# Edits to a minibinder against methylated-DNA--[protein]-cysteine S-methyltransferase

The target was methylated-DNA--[protein]-cysteine S-methyltransferase.

Target sequence: MPTEFTKKVLMLIKNIPKGKVSTYGRIAKLAGNPKAARQVSWILHSSSKKYNLPWHRVINSRGEISIKSVESKELQKRLLENEMIEINSEFKIDLNKYHWDLQSIEEINTNKKGR

Starting binder: MDAEERLEILEKVFKIFEKAEKTLSKKERRKLAKSIIKILKKEGLMTKDMKKAYKNILSELKVYSEEELYSEEFEKLLENQ

A model of the two together, with the target as the first chain:
Amino acid sequence: MPTEFTKKVLMLIKNIPKGKVSTYGRIAKLAGNPKAARQVSWILHSSSKKYNLPWHRVINSRGEISIKSVESKELQKRLLENEMIEINSEFKIDLNKYHWDLQSIEEINTNKKGR
Amino acid sequence: MDAEERLEILEKVFKIFEKAEKTLSKKERRKLAKSIIKILKKEGLMTKDMKKAYKNILSELKVYSEEELYSEEFEKLLENQ
């Protein structure tokens, strides 16, 4: 059984809206462990195909696409641009403009109804 | 094995290496990584998806570099060479 932290991370990533982004550190914070950005990164990379996660909507805290492979950077950029997100030539995104404005994980649970 | 079971196993592995980062040398952490590979193989758990996820842990926690993880030497290690 995965930990509650992992379940929260998966739920947060699944719910990032089209046209918005979040960061590894913010997802870690919202999931209850602000120091676990590295754990968020491996959860995402390990689980994105199986859970059909919108992995392209997660970037680093500097607003940058952090994947090392040039091919993967270009793919992520194109997926984000297809969602009308502007990305500059340095693979950087204006977080002030595109960040997912979720203040707490409870906002997702409120939307579930029947809690 | 499904993705949830794989994730549960790898959470424990991630925690092991996170603790080891503070207490063991890089050489010792690499020995630990090889021991875990043997265990995963013995248990029949070293599927394609497990290999990928395990490499991601080792890269994220800097046990091996990306170059080392995708070398022929490391692939032989995963294949019980």

Every structure and binding outcome here came from prediction, and none was measured.

Design 1. The predicted consequence of L7K/E8D, in the binder's first helix, was a loss of binding. Neither this design nor the starting binder could be placed reliably on the target, so there were no contacts to explain the difference. The starting binder remained the working design.

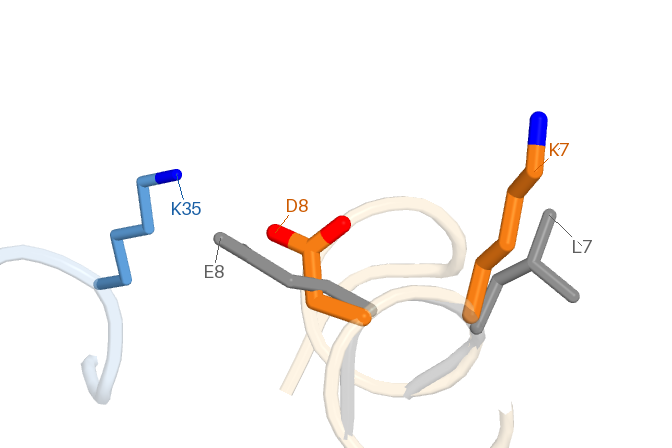
L7K/E8D with target K35, showing old side chains in gray, new ones in orange and target residues in blue. Here and below, any dashes link polar atoms that lie close in one sampled model; some don't hold up in repeat predictions, and the text doesn't count them.

Design 2. Per the model, N56I, in the third helix, boosted affinity. The binder now took up a defined position, with I56 resting against target W42, H45 and S46. A branched hydrocarbon presumably suited those rings better than a polar amide had. This became the working design.

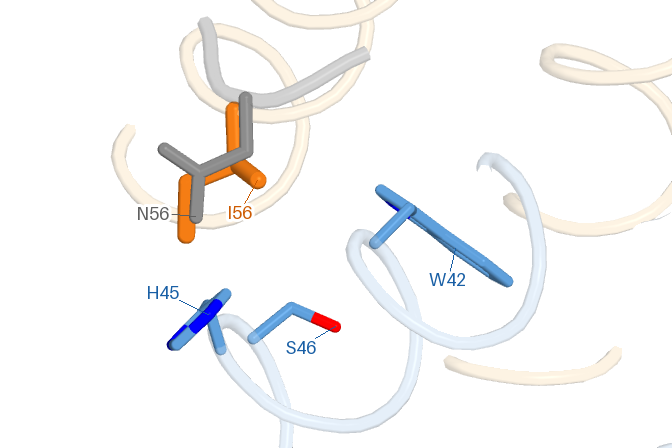
N56I with target W42, H45 and S46.

Design 3. The E11P mutant looked like a large step backward in the prediction. Binder E11, in the first helix, had lain against target P2, T3 and W42, and had hydrogen-bonded to T3, its backbone and T6. With proline, no dependable complex emerged. Proline cannot supply those side-chain bonds, and it may also have distorted the helix.

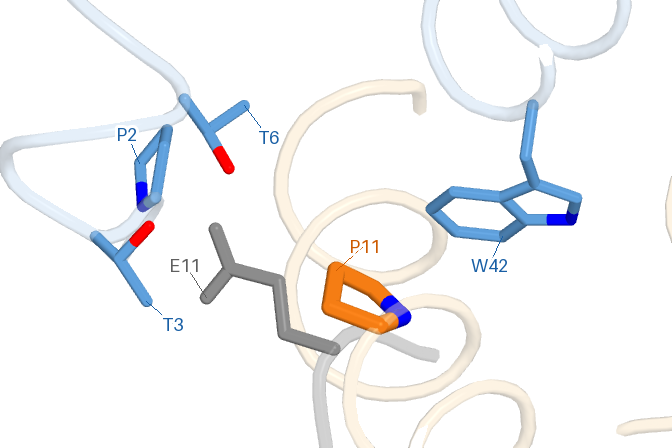
E11P with target P2, T3, T6 and W42.

Design 4. When E8Y/E11I was applied, computed binding went down sharply. Binder E8 had touched target M1 and hydrogen-bonded to its backbone, so the pair removed two first-helix carboxylates that engaged the start of the target chain. That probably explained why the placement became uncertain, though neither edit was tested alone.

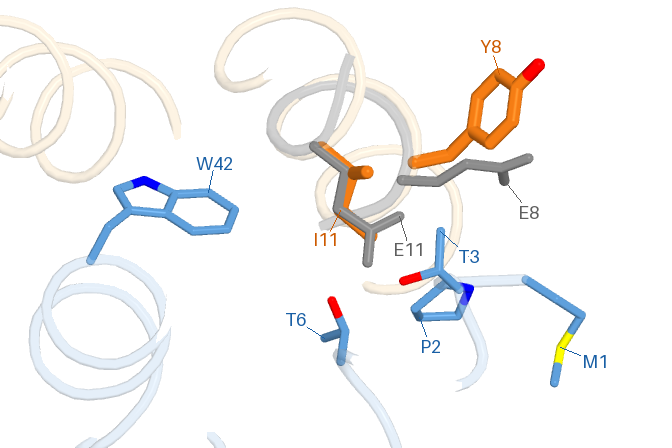
E8Y/E11I with target M1, P2, T3, T6 and W42.

Design 5. The binder with A53Q was expected to bind less avidly than the working design. Binder A53, in the third helix, had only grazed target W42 and S46, yet the glutamine version found no settled position. There may have been too little room there for a longer, polar side chain.

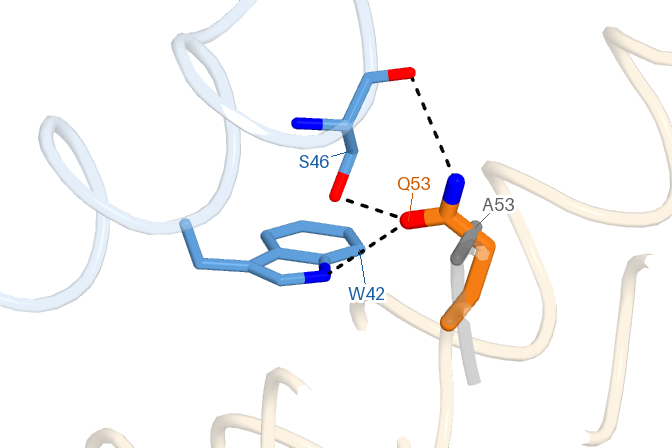
A53Q with target W42 and S46.

Design 6. Under R6A/E11K, predicted affinity fell steeply, and the binding mode was no longer clear. Binder R6 had made no lasting contact with the target, which made E11K the likelier cause. Lysine reverses the charge and cannot accept the hydrogen bonds that glutamate had formed with target T3 and T6.

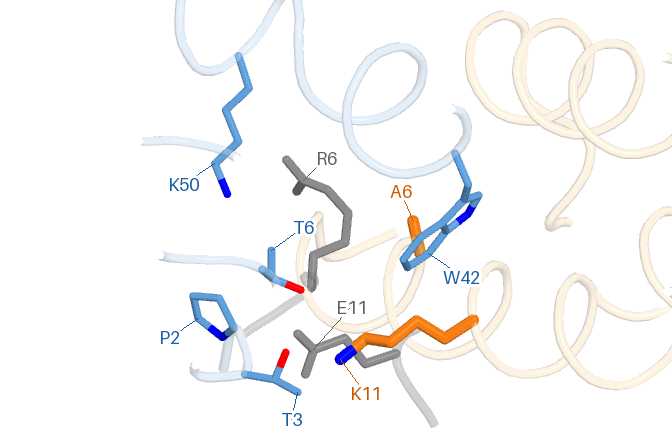
R6A/E11K with target P2, T3, T6, W42 and K50.

Design 7. For L7Y/E60T, the modelled result was a large loss, with no trustworthy placement. Binder L7 had nestled among target P2, T6, W42 and Y51, while E60, in the third helix, had lain along target R38 and hydrogen-bonded to S41. Tyrosine may have been too bulky for the first site, or threonine too short for the second.

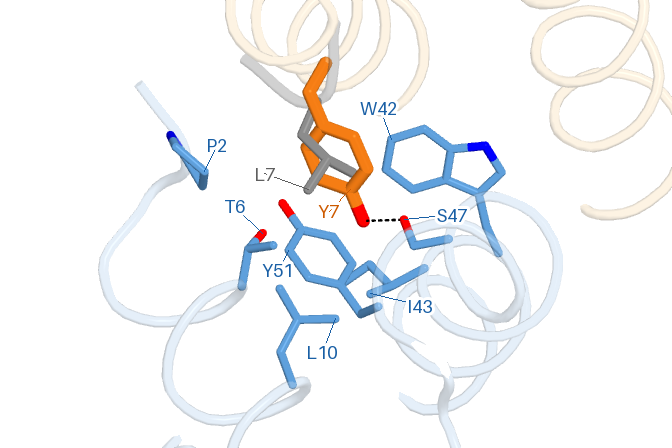
L7Y with target P2, T6, L10, W42, I43, S47 and Y51.

Design 8. According to the model, E4D/L10G, in the first helix, raised affinity greatly. Binder D4 kept the glutamate's contact with target P2 and added a hydrogen bond to Y51. Binder L10 had pressed against target W42, whereas G10 merely brushed it. The new bond may have helped, or removing the leucine may have relieved crowding around the tryptophan. Both edits entered the working design.

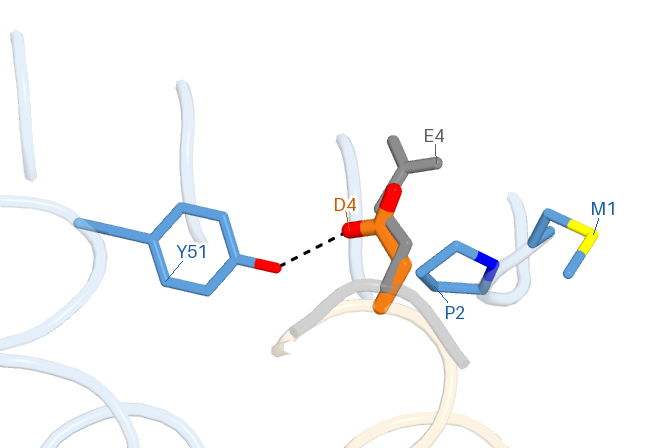
E4D with target M1, P2 and Y51.

Design 9. The E21D/L61I mutant came out of the prediction as a major setback, without a well-defined complex. Both binder positions had faced target R38: E21 formed a salt bridge from the first helix, and L61 made glancing contact from the third. Aspartate keeps the charge but may have lacked the reach, and the β-branched isoleucine may have fitted its helix less well.

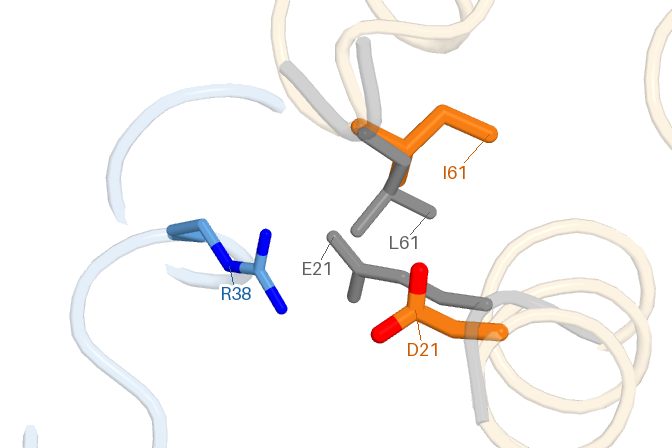
E21D/L61I with target R38.

Design 10. With A3Q/D4E applied, predicted binding went up. Binder Q3 lay against target K50 and Y51, as alanine had, and the restored E4 kept its contact with target P2 but gave up the bond to Y51. Elsewhere, binder R6 gained a hydrogen bond to target S46, and binder E8 reached target P2. The aspartate's bond thus seemed dispensable, hinting that L10G had mattered in design 8, although it was never isolated. This became the working design.

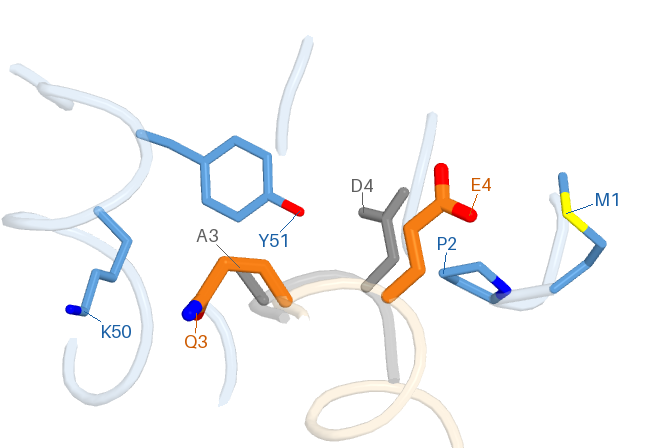
A3Q/D4E with target M1, P2, K50 and Y51.

Design 11. The computed effect of E11V/D49T was a heavy loss of binding, and the binder could no longer be placed with confidence. Valine could not reproduce the hydrogen bonds from binder E11 to target T3 and T6. Threonine lacked the charge with which D49, in the third helix, had paired with target K50. Either change could have contributed.

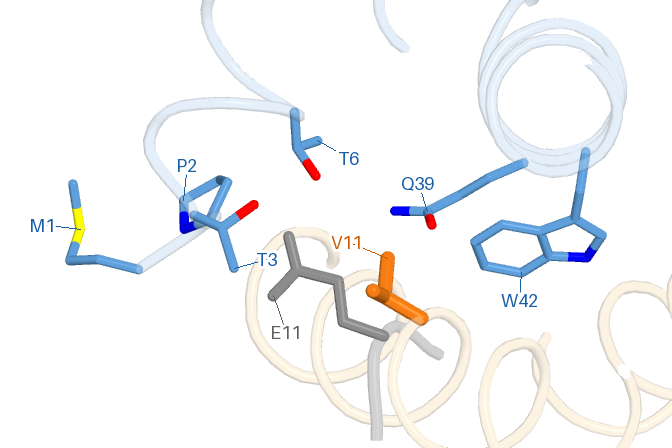
E11V with target M1, P2, T3, T6, Q39 and W42.

Design 12. Per the model, Q3E/Y54F lowered affinity. Binder E3 still sat against target K50 and Y51, and neither aromatic residue at binder position 54, in the third helix, touched the target consistently. Binder R6 and E11 even gained packing against target S46 and W42, respectively. The contacts did not explain this loss.

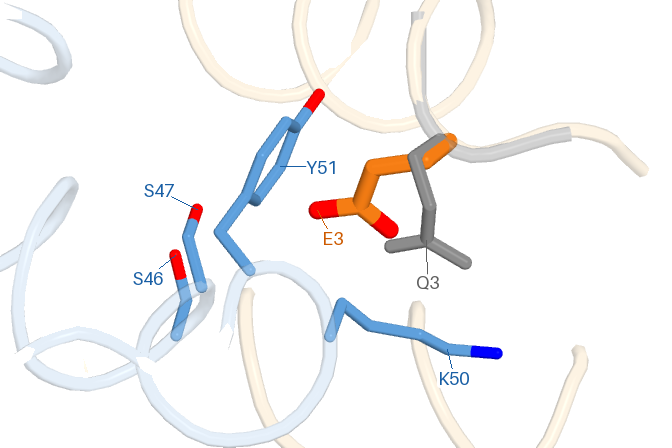
Q3E with target S46, S47, K50 and Y51.

Design 13. The L7V/E21P mutant looked far weaker in the prediction and had no reliable position on the target. Valine probably underfilled the space that binder L7 had occupied among target P2, T6, W42 and Y51. Proline removed the charge that had paired with target R38, and may have disrupted the first helix as well.

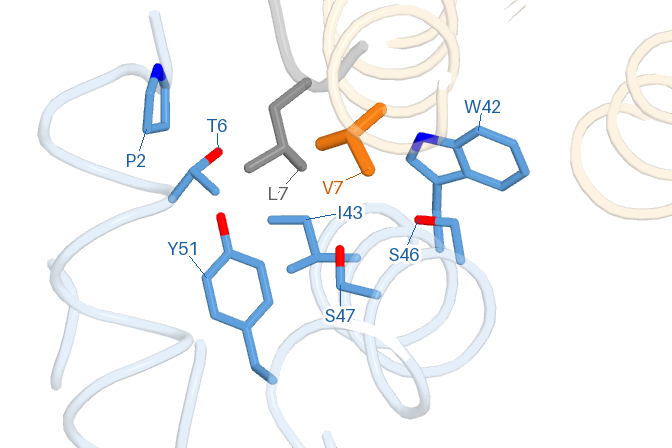
L7V with target P2, T6, W42, I43, S46, S47 and Y51.

Design 14. When Q3E/E21Q was introduced, modelled binding dropped a long way. Binder E3 stayed against target K50 and Y51, but neutral Q21 lost the salt bridge to target R38, and binder K62 now sat near that arginine, a presumably repulsive pairing. Binder L7 also let go of target W42, and binder E8 of target P2. The extra packing seen in design 12 returned but evidently did not compensate.

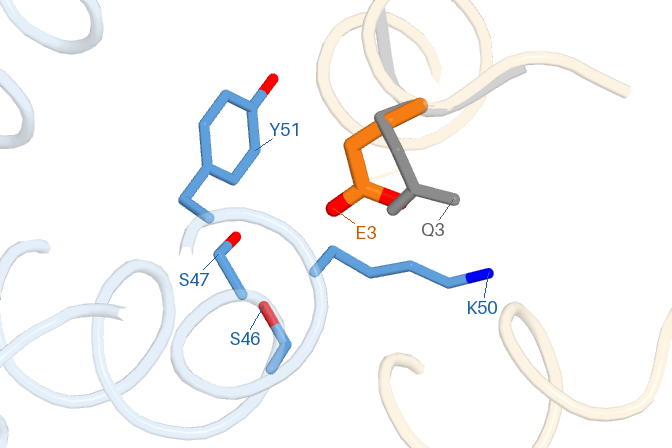
Q3E with target S46, S47, K50 and Y51.

Design 15. The binder with L61Q was predicted to bind much less avidly than the working design, and its placement became uncertain. Binder L61 had only skimmed target R38, too light a contact to explain so large an effect. The leucine may instead have supported the binder's own fold, a job that a polar glutamine would do poorly.

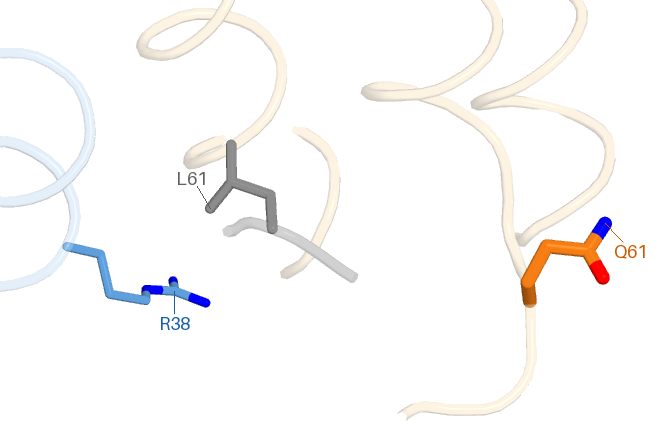
L61Q with target R38.

Design 16. Under E21Q alone, computed affinity went down. The salt bridge to target R38 disappeared, binder K62 again lay close to that arginine, and binder E8 lost touch with target P2. Since glutamine is nearly the same size as glutamate, the charge was probably what mattered. The loss was smaller than in design 14, suggesting that Q3E had carried a cost of its own there.

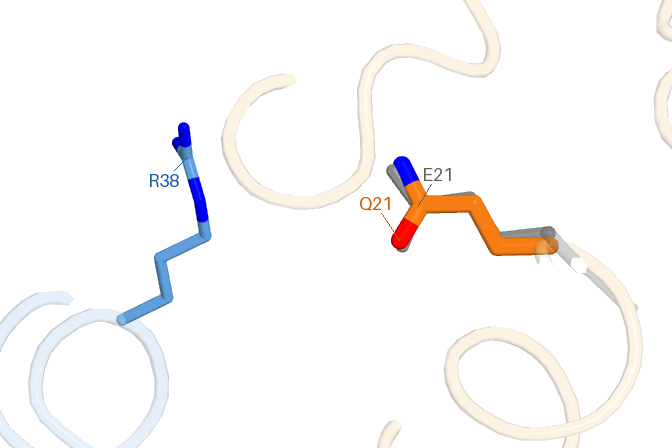
E21Q with target R38.

Design 17. For L7P/I57L, the predicted consequence was a loss of binding. The binder shifted on the target: P7 kept none of the leucine's contacts, Q3 left target K50 and Y51, and E4 left target P2. In the third helix, L57 retained the isoleucine's contact with target W42 and added R38. Binder G10 gained a backbone hydrogen bond to target W42, binder V13 settled against the same residue, and binder D49 met target S46. Proline probably unseated the start of the first helix, while the new contacts may have limited the damage.

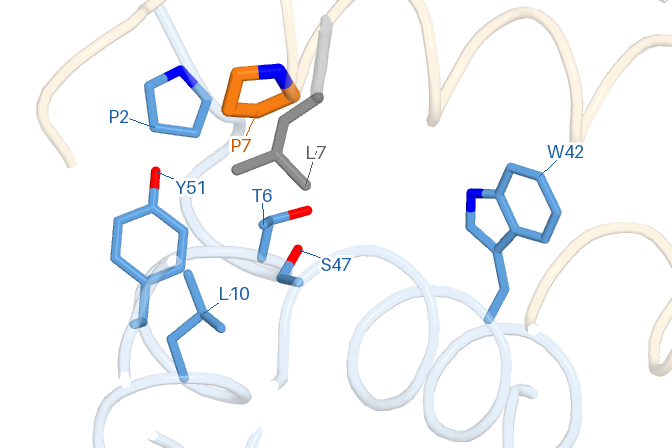
L7P with target P2, T6, L10, W42, S47 and Y51.

Design 18. In the model, E8K/E21I lowered affinity greatly. Binder K8 still touched target M1 but had neither the glutamate's bond to its backbone nor its contact with P2. Binder I21 did not engage target R38, and binder K62 was once more near that like charge. Weakening two distant anchors of the first helix together plausibly accounted for the size of the drop.

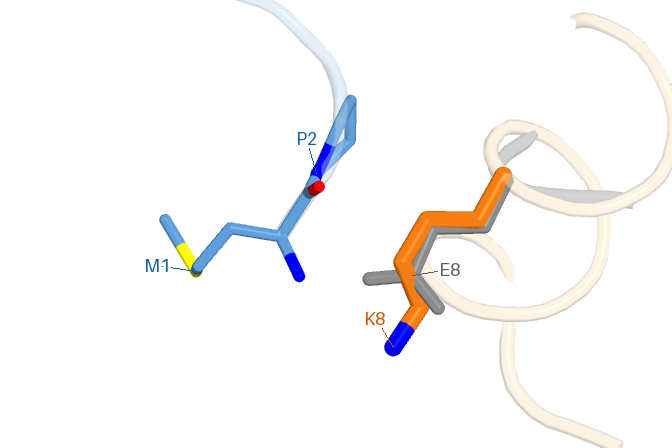
E8K with target M1 and P2.

The best design overall was design 10, which carried A3Q/L10G/N56I relative to the starting binder. It was predicted to bind far better than that binder, through a confidently modelled interface.

Final binder: MDQEERLEIGEKVFKIFEKAEKTLSKKERRKLAKSIIKILKKEGLMTKDMKKAYKIILSELKVYSEEELYSEEFEKLLENQ

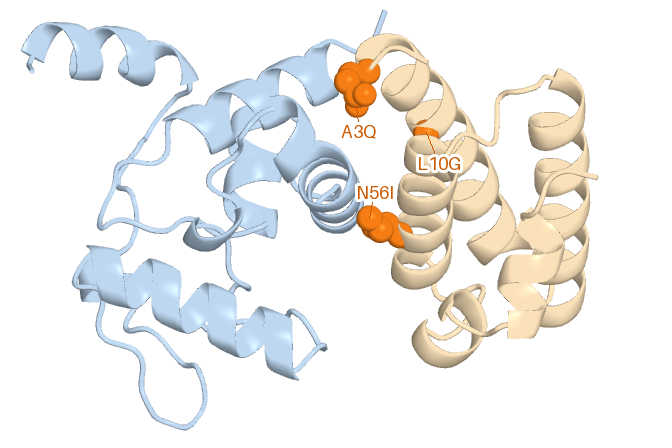
The whole final complex, with the target in pale blue, the binder in pale orange and the side chains that differ from the start as orange spheres.

The predictions favored a binder that used its first and third helices to surround target W42 with hydrophobic side chains: L7, F14, I56 and I57. Of these, only I56 was shown to help by a single edit. Small residues seemed to suit the edge of that patch, with alanine preferred to glutamine at binder position 53 and glycine at 10 arriving in a favorable pair.

Around this patch, the predictions favored acidic anchors. Binder E8 bonded to the backbone of target M1, E11 to target T3 and T6, and E60 to target S41, while E21 and D49 paired with target R38 and K50. Binder Q3 lay against target K50 and Y51, E4 against target P2, and R6 bonded to target S46 and S47.

The changes to avoid were replacing binder E11 or E21, putting proline in the first helix, placing an acid at position 3 and making L61 polar. Every design that replaced binder L7 or E8 was also predicted to be weaker, though each carried a second edit that may have shared the blame.